Side-chain replacements in a nanobody against the PurH MGS-like domain

The target is the MGS-like domain of PurH, a bifunctional purine biosynthesis protein from Campylobacter jejuni subsp. jejuni serotype O:2. The site considered here takes in a helical stretch, nearby strands and the loops around them.

Target sequence: MRALLSVSDKEGIVEFGKELENLGFEILSTGGTFKLLKENGIKVIEVSDFTKSPELFEGRVKTLHPKIHGGILHKRSDENHIKQAKENEILGIDLVCVNLYPFKKTTIMSDDFDEIIENIDIGGPAMIRSAAKNYKDVMVLC

The binder is a nanobody (VHH) of 119 residues, which starts as: QVQLVETGGGLVQPGGSLRLSCAASGFLPNSVLEGWARQVPGKGLEWVSRISFGGDIDYQDSVKGRFTISRDNAKSTVYLQMNSLKPEDTAVYYCAKIRFERFRLNKLWGQGTQVTVSS

Computed backbone of the complex, before any changes:
């Protein structure tokens, strides 16, 4: 069982991560969420280690990877999807815990257009959409 | 205040079979994990079998091949088919459903059903 944790609001995430670890979940994470979980003694795998792909373009591409979205999107009830996932080393992700980056707050506090653009979150919404599309097999928490 | 109710426990001879059922008294969506734990006399509580939201199933090594977990999501019911029962399987069996409420884990346990395997 695998959970991907990537939250901008860190409140309660260490306790939640500990509960998932106690349940036997393998925890994937990235960025500040990964650092916080690791610093609190929780066994966590960084997304770049899980995908065997580096984080690219100053973090613009880290979760946009077939091993992440394929892990979310493949239908567990479809034998062809299971075969394709196995053939491509795509491991299932059962839980996606993502809350959205506070883009509106950043736009209120900043007049720098380049800073506003750089705070547009792509990975979080994409993972939410993938999990919602495969709602029968993957639980999403926003 | 939804409650989990286990049924199907009882006394059975070694090699016998029992089927445990766990039904919720109301609607329980979004369980991340559900399954069965047991309290063996003189030991702590241990997981027996678990099924994830996506249908991944796990068994304790000592029951693998003898026990089968299944569920009916329409009825919010989880089953444990126990075959080839041994005296060491004697325990109180608890149903558990683990849910999220606003990024908190909510663990809901049944009251347990006694399984006794004795010749």
């Amino acid at each position: 069982m695998r959970a991907l944790l990537s939250v901008s609001d860190k409140e309660g995430i260490v306790e939640f991560g500990k509960e998932l670890e106690n349940l036997g979940f393998e925890i994937l994470s990235t960025g500040g969420t990964f650092k916080l979980l690791k610093e609190n003694g929780i066994k966590v795998i960084e997304v770049s280690d899980f995908t065997k792909s580096p984080e690219l373009f100053e973090g613009r591409v880290k979760t946009l990877h077939p091993k992440i979205h394929g892990g979310i999107l493949h239908k567990r009830s479809d034998e062809n999807h299971i075969k394709q996932a196995k053939e491509n080393e795509i491991l299932g992700i059962d839980l996606v815990c993502v809350n959205l980056y506070p883009f509106k707050k950043t736009t209120i506090m900043s007049d720098d257009f380049d800073e506003i653009i750089e705070n547009i979150d792509i990975g979080g919404p994409a993972m939410i959409r993938s999990a919602a599309k495969n709602y029968k097999d993957v639980m999403v928490l926003c | 205040q939804v409650q989990l109710v286990e049924t199907g426990g009882g006394l059975v001879q070694p090699g016998g079979s029992l089927r445990l059922s766990c039904a919720a008294s109301g609607f329980l969506p979004n369980s991340v994990l559900e399954g069965w734990a047991r309290q063996v006399p003189g030991k702590g509580l241990e997981w027996v079998s678990r099924i994830s939201f996506g249908g991944d199933i796990d068994y304790q090594d000592s029951v693998k091949g003898r026990f089968t977990i299944s569920r009916d999501n329409a009825k919010s019911t989880v089953y444990l088919q126990m075959n080839s029962l041994k005296p060491e399987d004697t325990a109180v069996y608890y149903c558990a459903k683990i849910r999220f409420e606003r990024f908190r884990l909510n663990k809901l346990w049944g009251q347990g059903t006694q399984v006794t395997v004795s010749s």

Residues are numbered sequentially along each chain, without an antibody numbering scheme. All structures and effects described here are predictions from a model, and none has been checked by experiment. Each mutant makes one replacement in the running best, initially the starting design, and is compared with it.

The first mutant changes Arg50 to Asn in the binder's CDR2 and is predicted to bind worse. A long, positive side chain gives way to a short, neutral amide. The model cannot place either this mutant or the starting design on the target with confidence, so contacts offer no explanation.

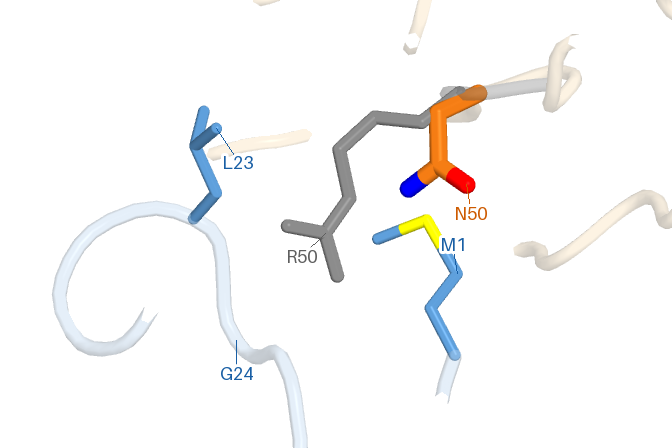
Binder Arg50 to Asn, with the old side chain in gray, the new one in orange, and target Met1, Leu23 and Gly24 in blue. In every panel, a dashed line is a polar contact in that particular model; only those that persist from model to model count as bonds in the text.

Changing Ser31 to Phe in CDR1 gives a poorer predicted binder. The replacement puts an aromatic ring where a small hydroxyl was, but the binding mode stays uncertain, and the ring cannot be assigned a partner.

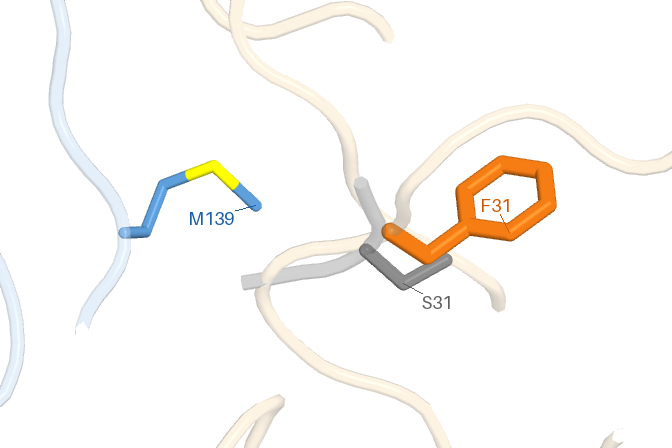
Binder Ser31 to Phe, shown with target Met139.

In CDR3, Lys107 to Asn is disfavored by the calculation. It shortens the side chain and removes a positive charge. Without a dependable model of the complex, it is unclear whether either property matters.

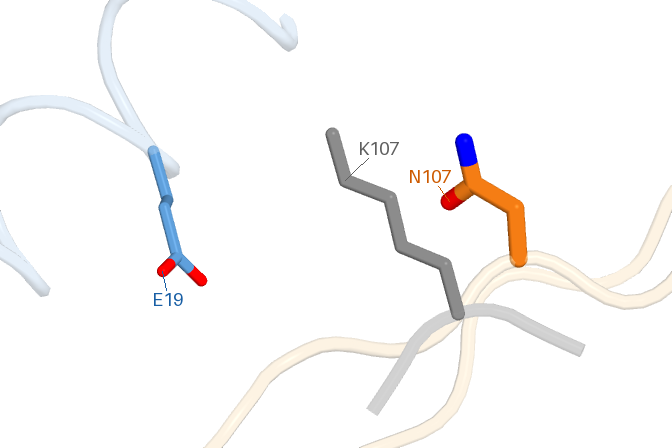
Binder Lys107 to Asn, shown with target Glu19.

With Arg50 to Ser, predicted affinity is lower. Both small, neutral residues tried at this CDR2 position fare worse than arginine, which suggests that its reach or charge is useful, although the nanobody's placement remains unresolved.

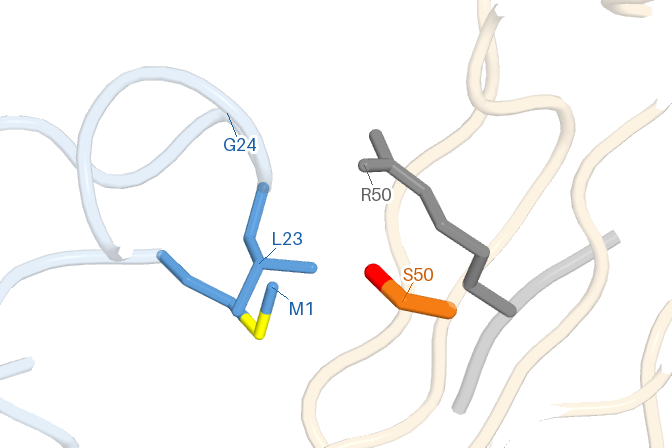
Binder Arg50 to Ser, with target Met1, Leu23 and Gly24.

The CDR2 mutant Phe53 to Trp is predicted to bind worse. Tryptophan keeps the aromatic character and enlarges the ring system. The extra bulk may be unwelcome, but neither structure is reliable enough to show a clash.

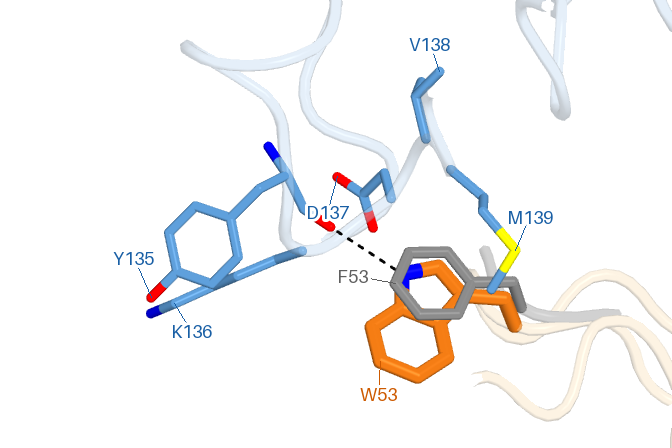
Binder Phe53 to Trp, with the target stretch from Tyr135 to Met139.

Replacing Lys107 with Ser leaves predicted affinity about the same, and lysine stays. Serine removes the charge just as asparagine does, so charge loss alone seems an unlikely reason for the asparagine result. There are no trustworthy contacts to distinguish them.

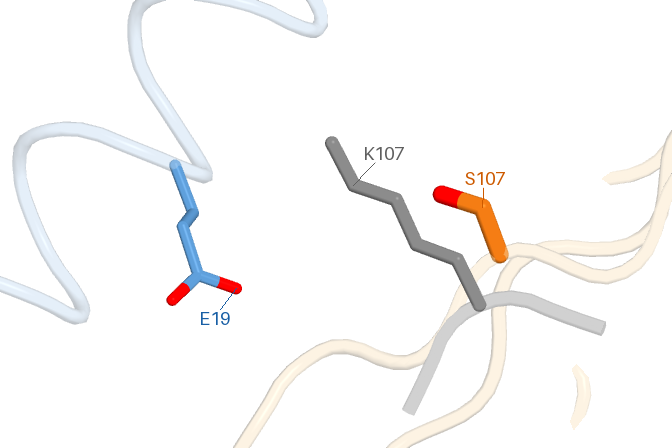
Binder Lys107 to Ser, shown with target Glu19.

Ile98 to Trp, in CDR3, makes a poorer predicted binder. A broad, rigid indole may not fit where a branched aliphatic group does, though this is conjecture while the orientation on the target is unsettled.

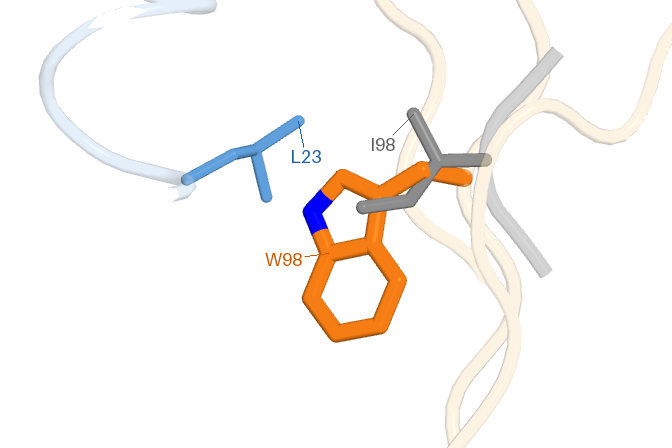
Binder Ile98 to Trp, shown with target Leu23.

The calculation is essentially indifferent to Ser52 to Arg in CDR2, so serine is kept. The added length and positive charge do not settle the nanobody into a defined position.

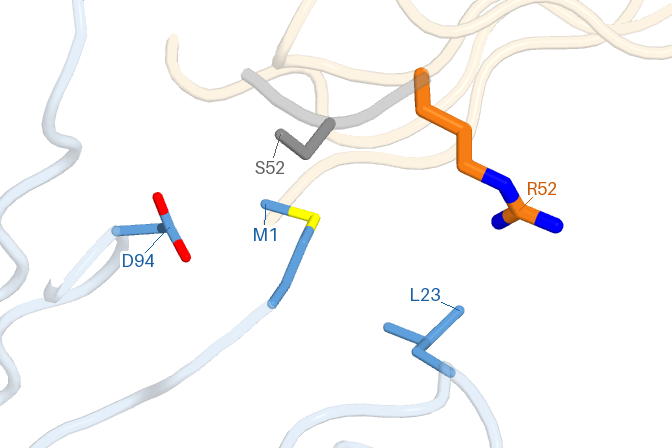
Binder Ser52 to Arg, with target Met1, Leu23 and Asp94.

Predicted affinity is lower for Phe53 to Gln. This CDR2 replacement trades a hydrophobic ring for a polar amide, and the complex is again poorly defined. Taken with the tryptophan mutant, it hints that the position prefers a nonpolar side chain of limited size.

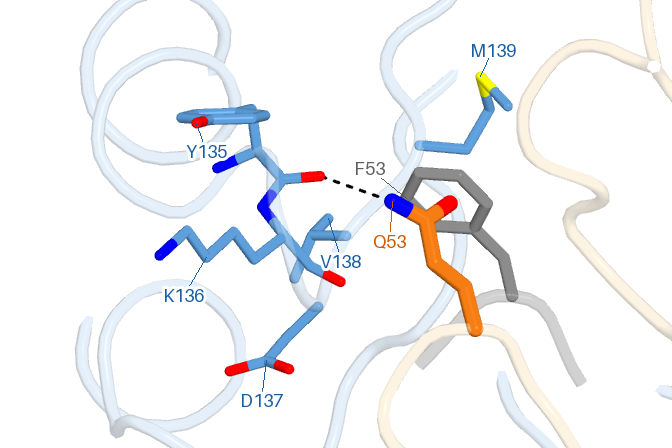
Binder Phe53 to Gln, with target residues Tyr135 to Met139.

Phe100 to Val, in CDR3, is predicted to bind far better. The nanobody now takes up a well-defined position, with its Val100 resting against target Phe16, from the helix, and Met139 and Leu141, from a strand. These side chains form a hydrophobic patch that suits a compact, branched residue. A plausible reading is that phenylalanine is too large to let the loop sit down there, though its own contacts are unknown. This mutant becomes the running best.

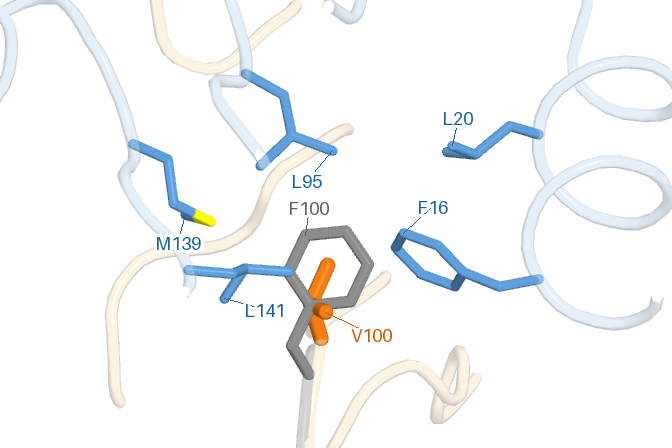
Binder Phe100 to Val, with target Phe16, Leu20, Leu95, Met139 and Leu141.

On that background, Leu105 to Met in CDR3 is disfavored by the calculation. Leucine lies against target Phe16, Glu19 and Leu23. Methionine keeps these partners and also reaches target Leu20, while binder Asp56 gains a hydrogen bond to the backbone of target Met1. The contacts therefore do not explain the decline. One possibility is that flexible methionine costs more to hold in place than its added reach repays. Leucine stays.

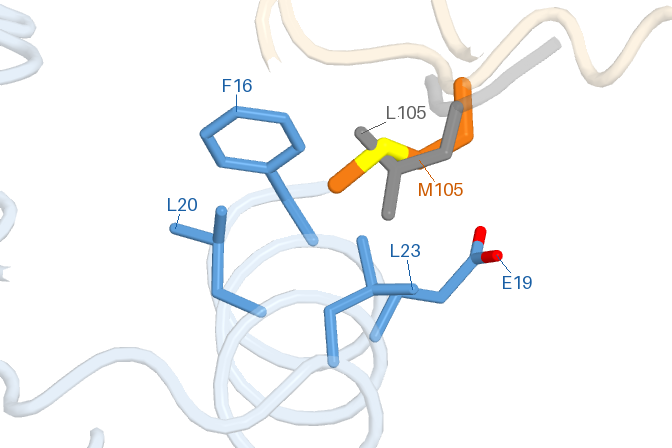
Binder Leu105 to Met, with target Phe16, Glu19, Leu20 and Leu23.

Changing Phe103 to Leu in CDR3 yields a better predicted binder. The phenylalanine touches target Phe16, Cys97 and Leu141, whereas leucine retains only Phe16. Nearby, however, the backbone of binder Leu105 gains a hydrogen bond to target Glu19. The smaller side chain may let the loop settle more comfortably against the helix while preserving a hydrophobic contact. Leu103 joins Val100 in the running best.

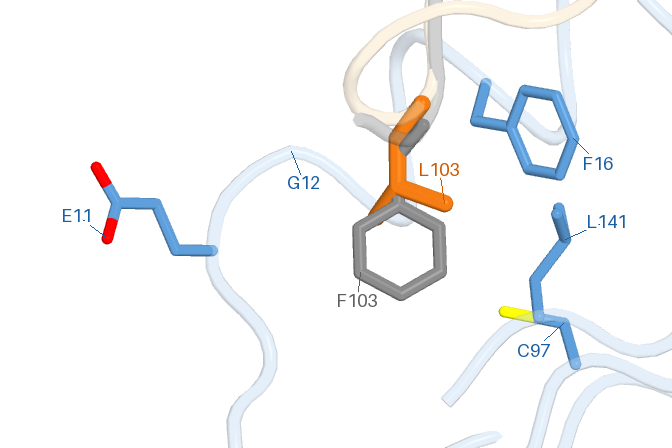
Binder Phe103 to Leu, with target Glu11, Gly12, Phe16, Cys97 and Leu141.

Val32 to Leu in CDR1 makes no appreciable difference to predicted affinity. Both residues lean on target Phe25 and Met139, so this nonpolar surface appears to accept either size. Elsewhere, binder Asp56 gains a hydrogen bond to the backbone of target Met1, and there is added packing of binder Val100 on target Met139 and of binder Arg104 on target Glu15. These bring no net benefit, and Val32 is retained.

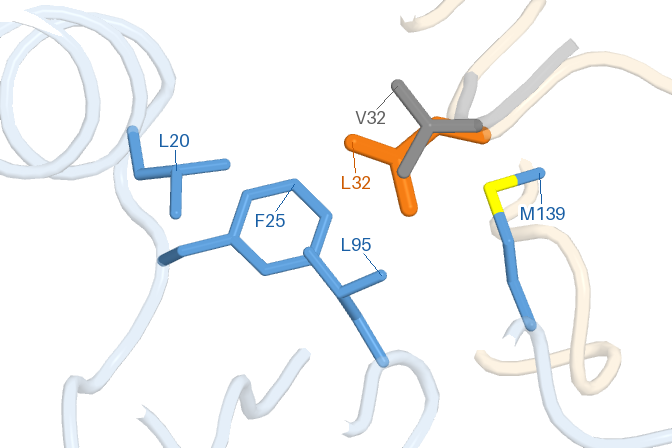
Binder Val32 to Leu, with target Leu20, Phe25, Leu95 and Met139.

Phe53 to Ile in CDR2 is slightly favored by the calculation. The ring lies along target Lys136, Asp137, Val138 and Met139; isoleucine exchanges the Lys136 contact for one with target Asp94 and keeps the rest. Binder Gly54 now forms a backbone-to-backbone hydrogen bond with target Asp137, binder Asp56 bonds to the backbone of target Met1, and binder Val32 meets target Leu95. A more compact nonpolar residue may let the main chain approach the target, a reading compatible with the poorer results for bulky tryptophan and polar glutamine. Ile53 is carried forward.

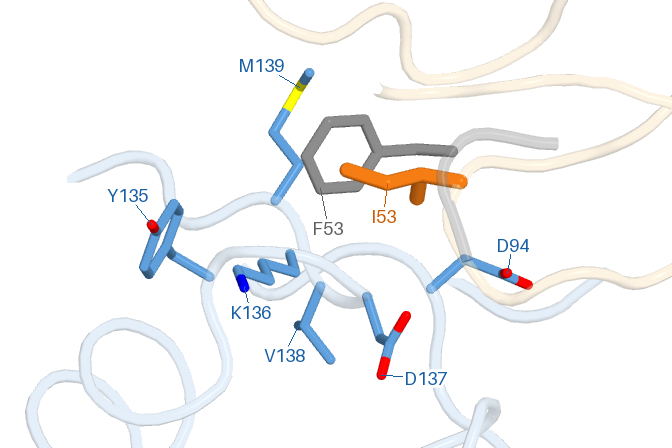
Binder Phe53 to Ile, with target Asp94 and Tyr135 to Met139.

The CDR3 mutant Glu101 to Arg is predicted to bind about as well as the running best. Neither side chain makes a lasting contact with the target, which probably explains why even a charge reversal matters so little. Binder Leu105 loses its contact with target Phe16 at no evident cost. Glu101 remains.

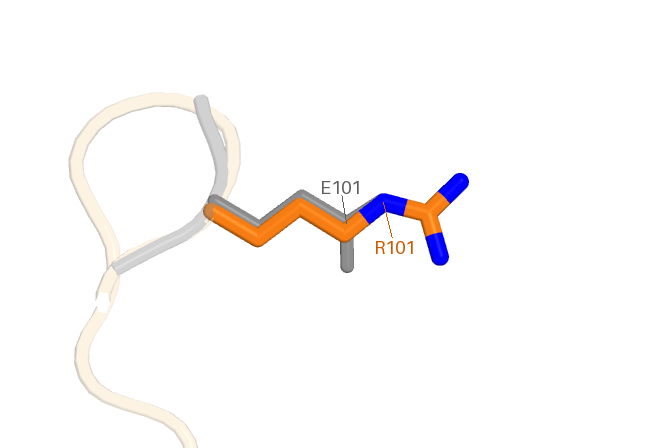
Binder Glu101 to Arg, with no target residue near enough to be drawn.

With Lys107 to Phe in CDR3, predicted affinity is slightly higher. Lysine only grazes target Leu23, while the phenyl ring rests against it, although binder Leu105 again loses touch with target Phe16. A nonpolar face is a natural partner for leucine, which may be why phenylalanine helps where asparagine and serine, tried in the starting design, do not. Phe107 enters the running best.

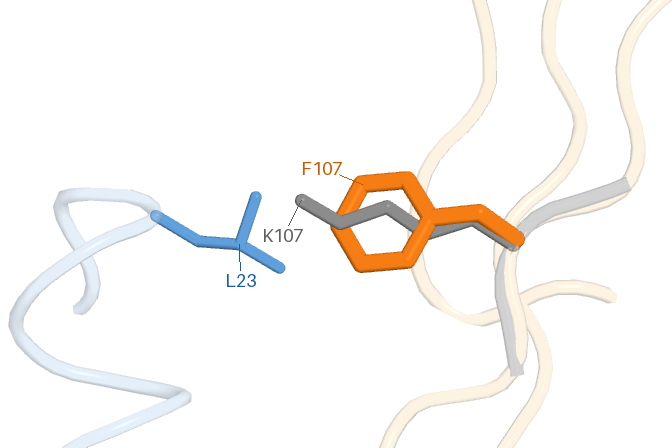
Binder Lys107 to Phe, shown with target Leu23.

Ile53 to Leu is neither favored nor disfavored by the calculation. Leucine keeps the CDR2 contacts with target Asp137, Val138 and Met139 but not Asp94. The backbone hydrogen bond between binder Gly54 and target Asp137 disappears, as does the packing of binder Asp56 on target Met1. These details seem to matter less than covering the same stretch with a nonpolar group. Isoleucine stays.

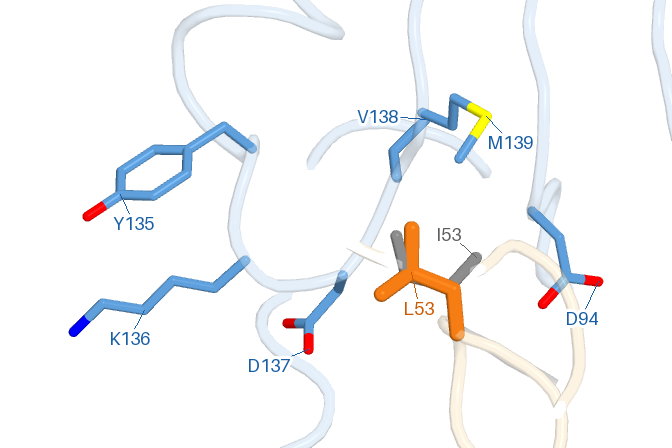
Binder Ile53 to Leu, with target Asp94 and Tyr135 to Met139.

Returning Ile53 to Phe leaves predicted affinity roughly unchanged. The ring regains target Lys136 in place of Asp94 and still covers Asp137 through Met139. Binder Gly54 loses its hydrogen bonds to target Asp94 and Asp137, and binder Asn30 loses its bond to the backbone of target Tyr135. The contacts do not explain why these losses cost so little. Isoleucine's earlier advantage is slight and does not show up with Phe107 present, so it is a weak preference at most. The running best keeps Ile53.

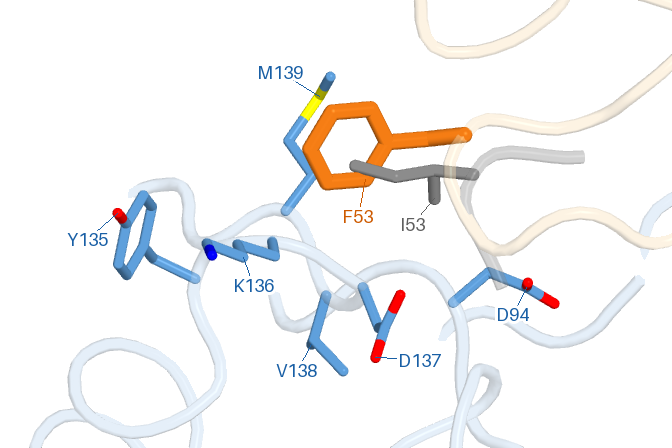
Binder Ile53 to Phe, with target Asp94 and Tyr135 to Met139.

The best design overall combines Phe53 to Ile, Phe100 to Val, Phe103 to Leu and Lys107 to Phe. It is a far better predicted binder than the starting design, and its interface is modelled with confidence.

Its sequence is: QVQLVETGGGLVQPGGSLRLSCAASGFLPNSVLEGWARQVPGKGLEWVSRISIGGDIDYQDSVKGRFTISRDNAKSTVYLQMNSLKPEDTAVYYCAKIRVERLRLNFLWGQGTQVTVSS

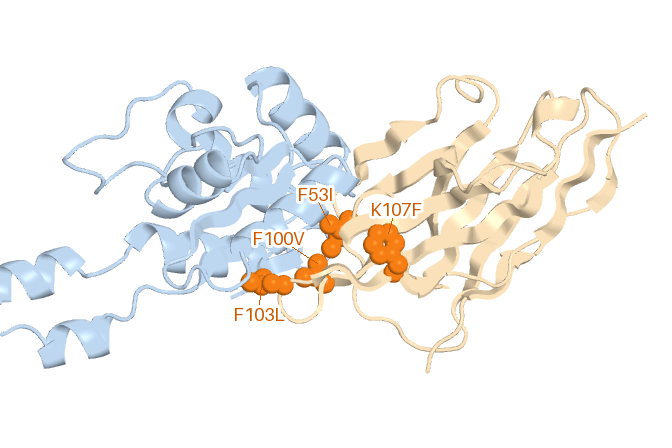
The whole final complex, with the target in pale blue, the binder in pale orange and the side chains that differ from the start as orange spheres.

The predictions favor a binder that lays well-sized hydrophobic side chains across this target's helix and strands. The clearest preference is at binder position 100, where compact valine meets target Phe16, Met139 and Leu141. Leucine is favored at binder position 103, against target Phe16, and at 105, against target Glu19 and Leu23. Binder Leu33, Ile98 and Phe107 also gather around target Leu23, with the ring at 107 giving a small gain. Binder position 32 accepts valine or leucine against target Phe25 and Met139, and position 53 accepts isoleucine, leucine or phenylalanine along target Asp137 to Met139.

Polar contacts border this hydrophobic center in the model. Binder Arg50 donates a hydrogen bond to the backbone of target Leu23, a reach that asparagine and serine probably lack. Target Glu19 forms a salt bridge with binder Arg104 and a hydrogen bond with the backbone of binder Leu105. Binder Ser52 and Gly54 bond to target Asp94, while binder Asn30, Gly54 and Asp56 bond to the target backbone at Tyr135, Asp137 and Met1, respectively. Binder Asp56 also sits near the like charge of target Asp94, a possible liability that no mutant examines.

The calculations argue against phenylalanine at binder positions 100 and 103 and methionine at 105. With less structural support, they also disfavor tryptophan at 53 or 98, glutamine at 53, phenylalanine at 31, asparagine at 107 and short polar residues at 50. On this surface, a side chain's fit appears to be a better guide to predicted affinity than its bulk or the number of residues it touches.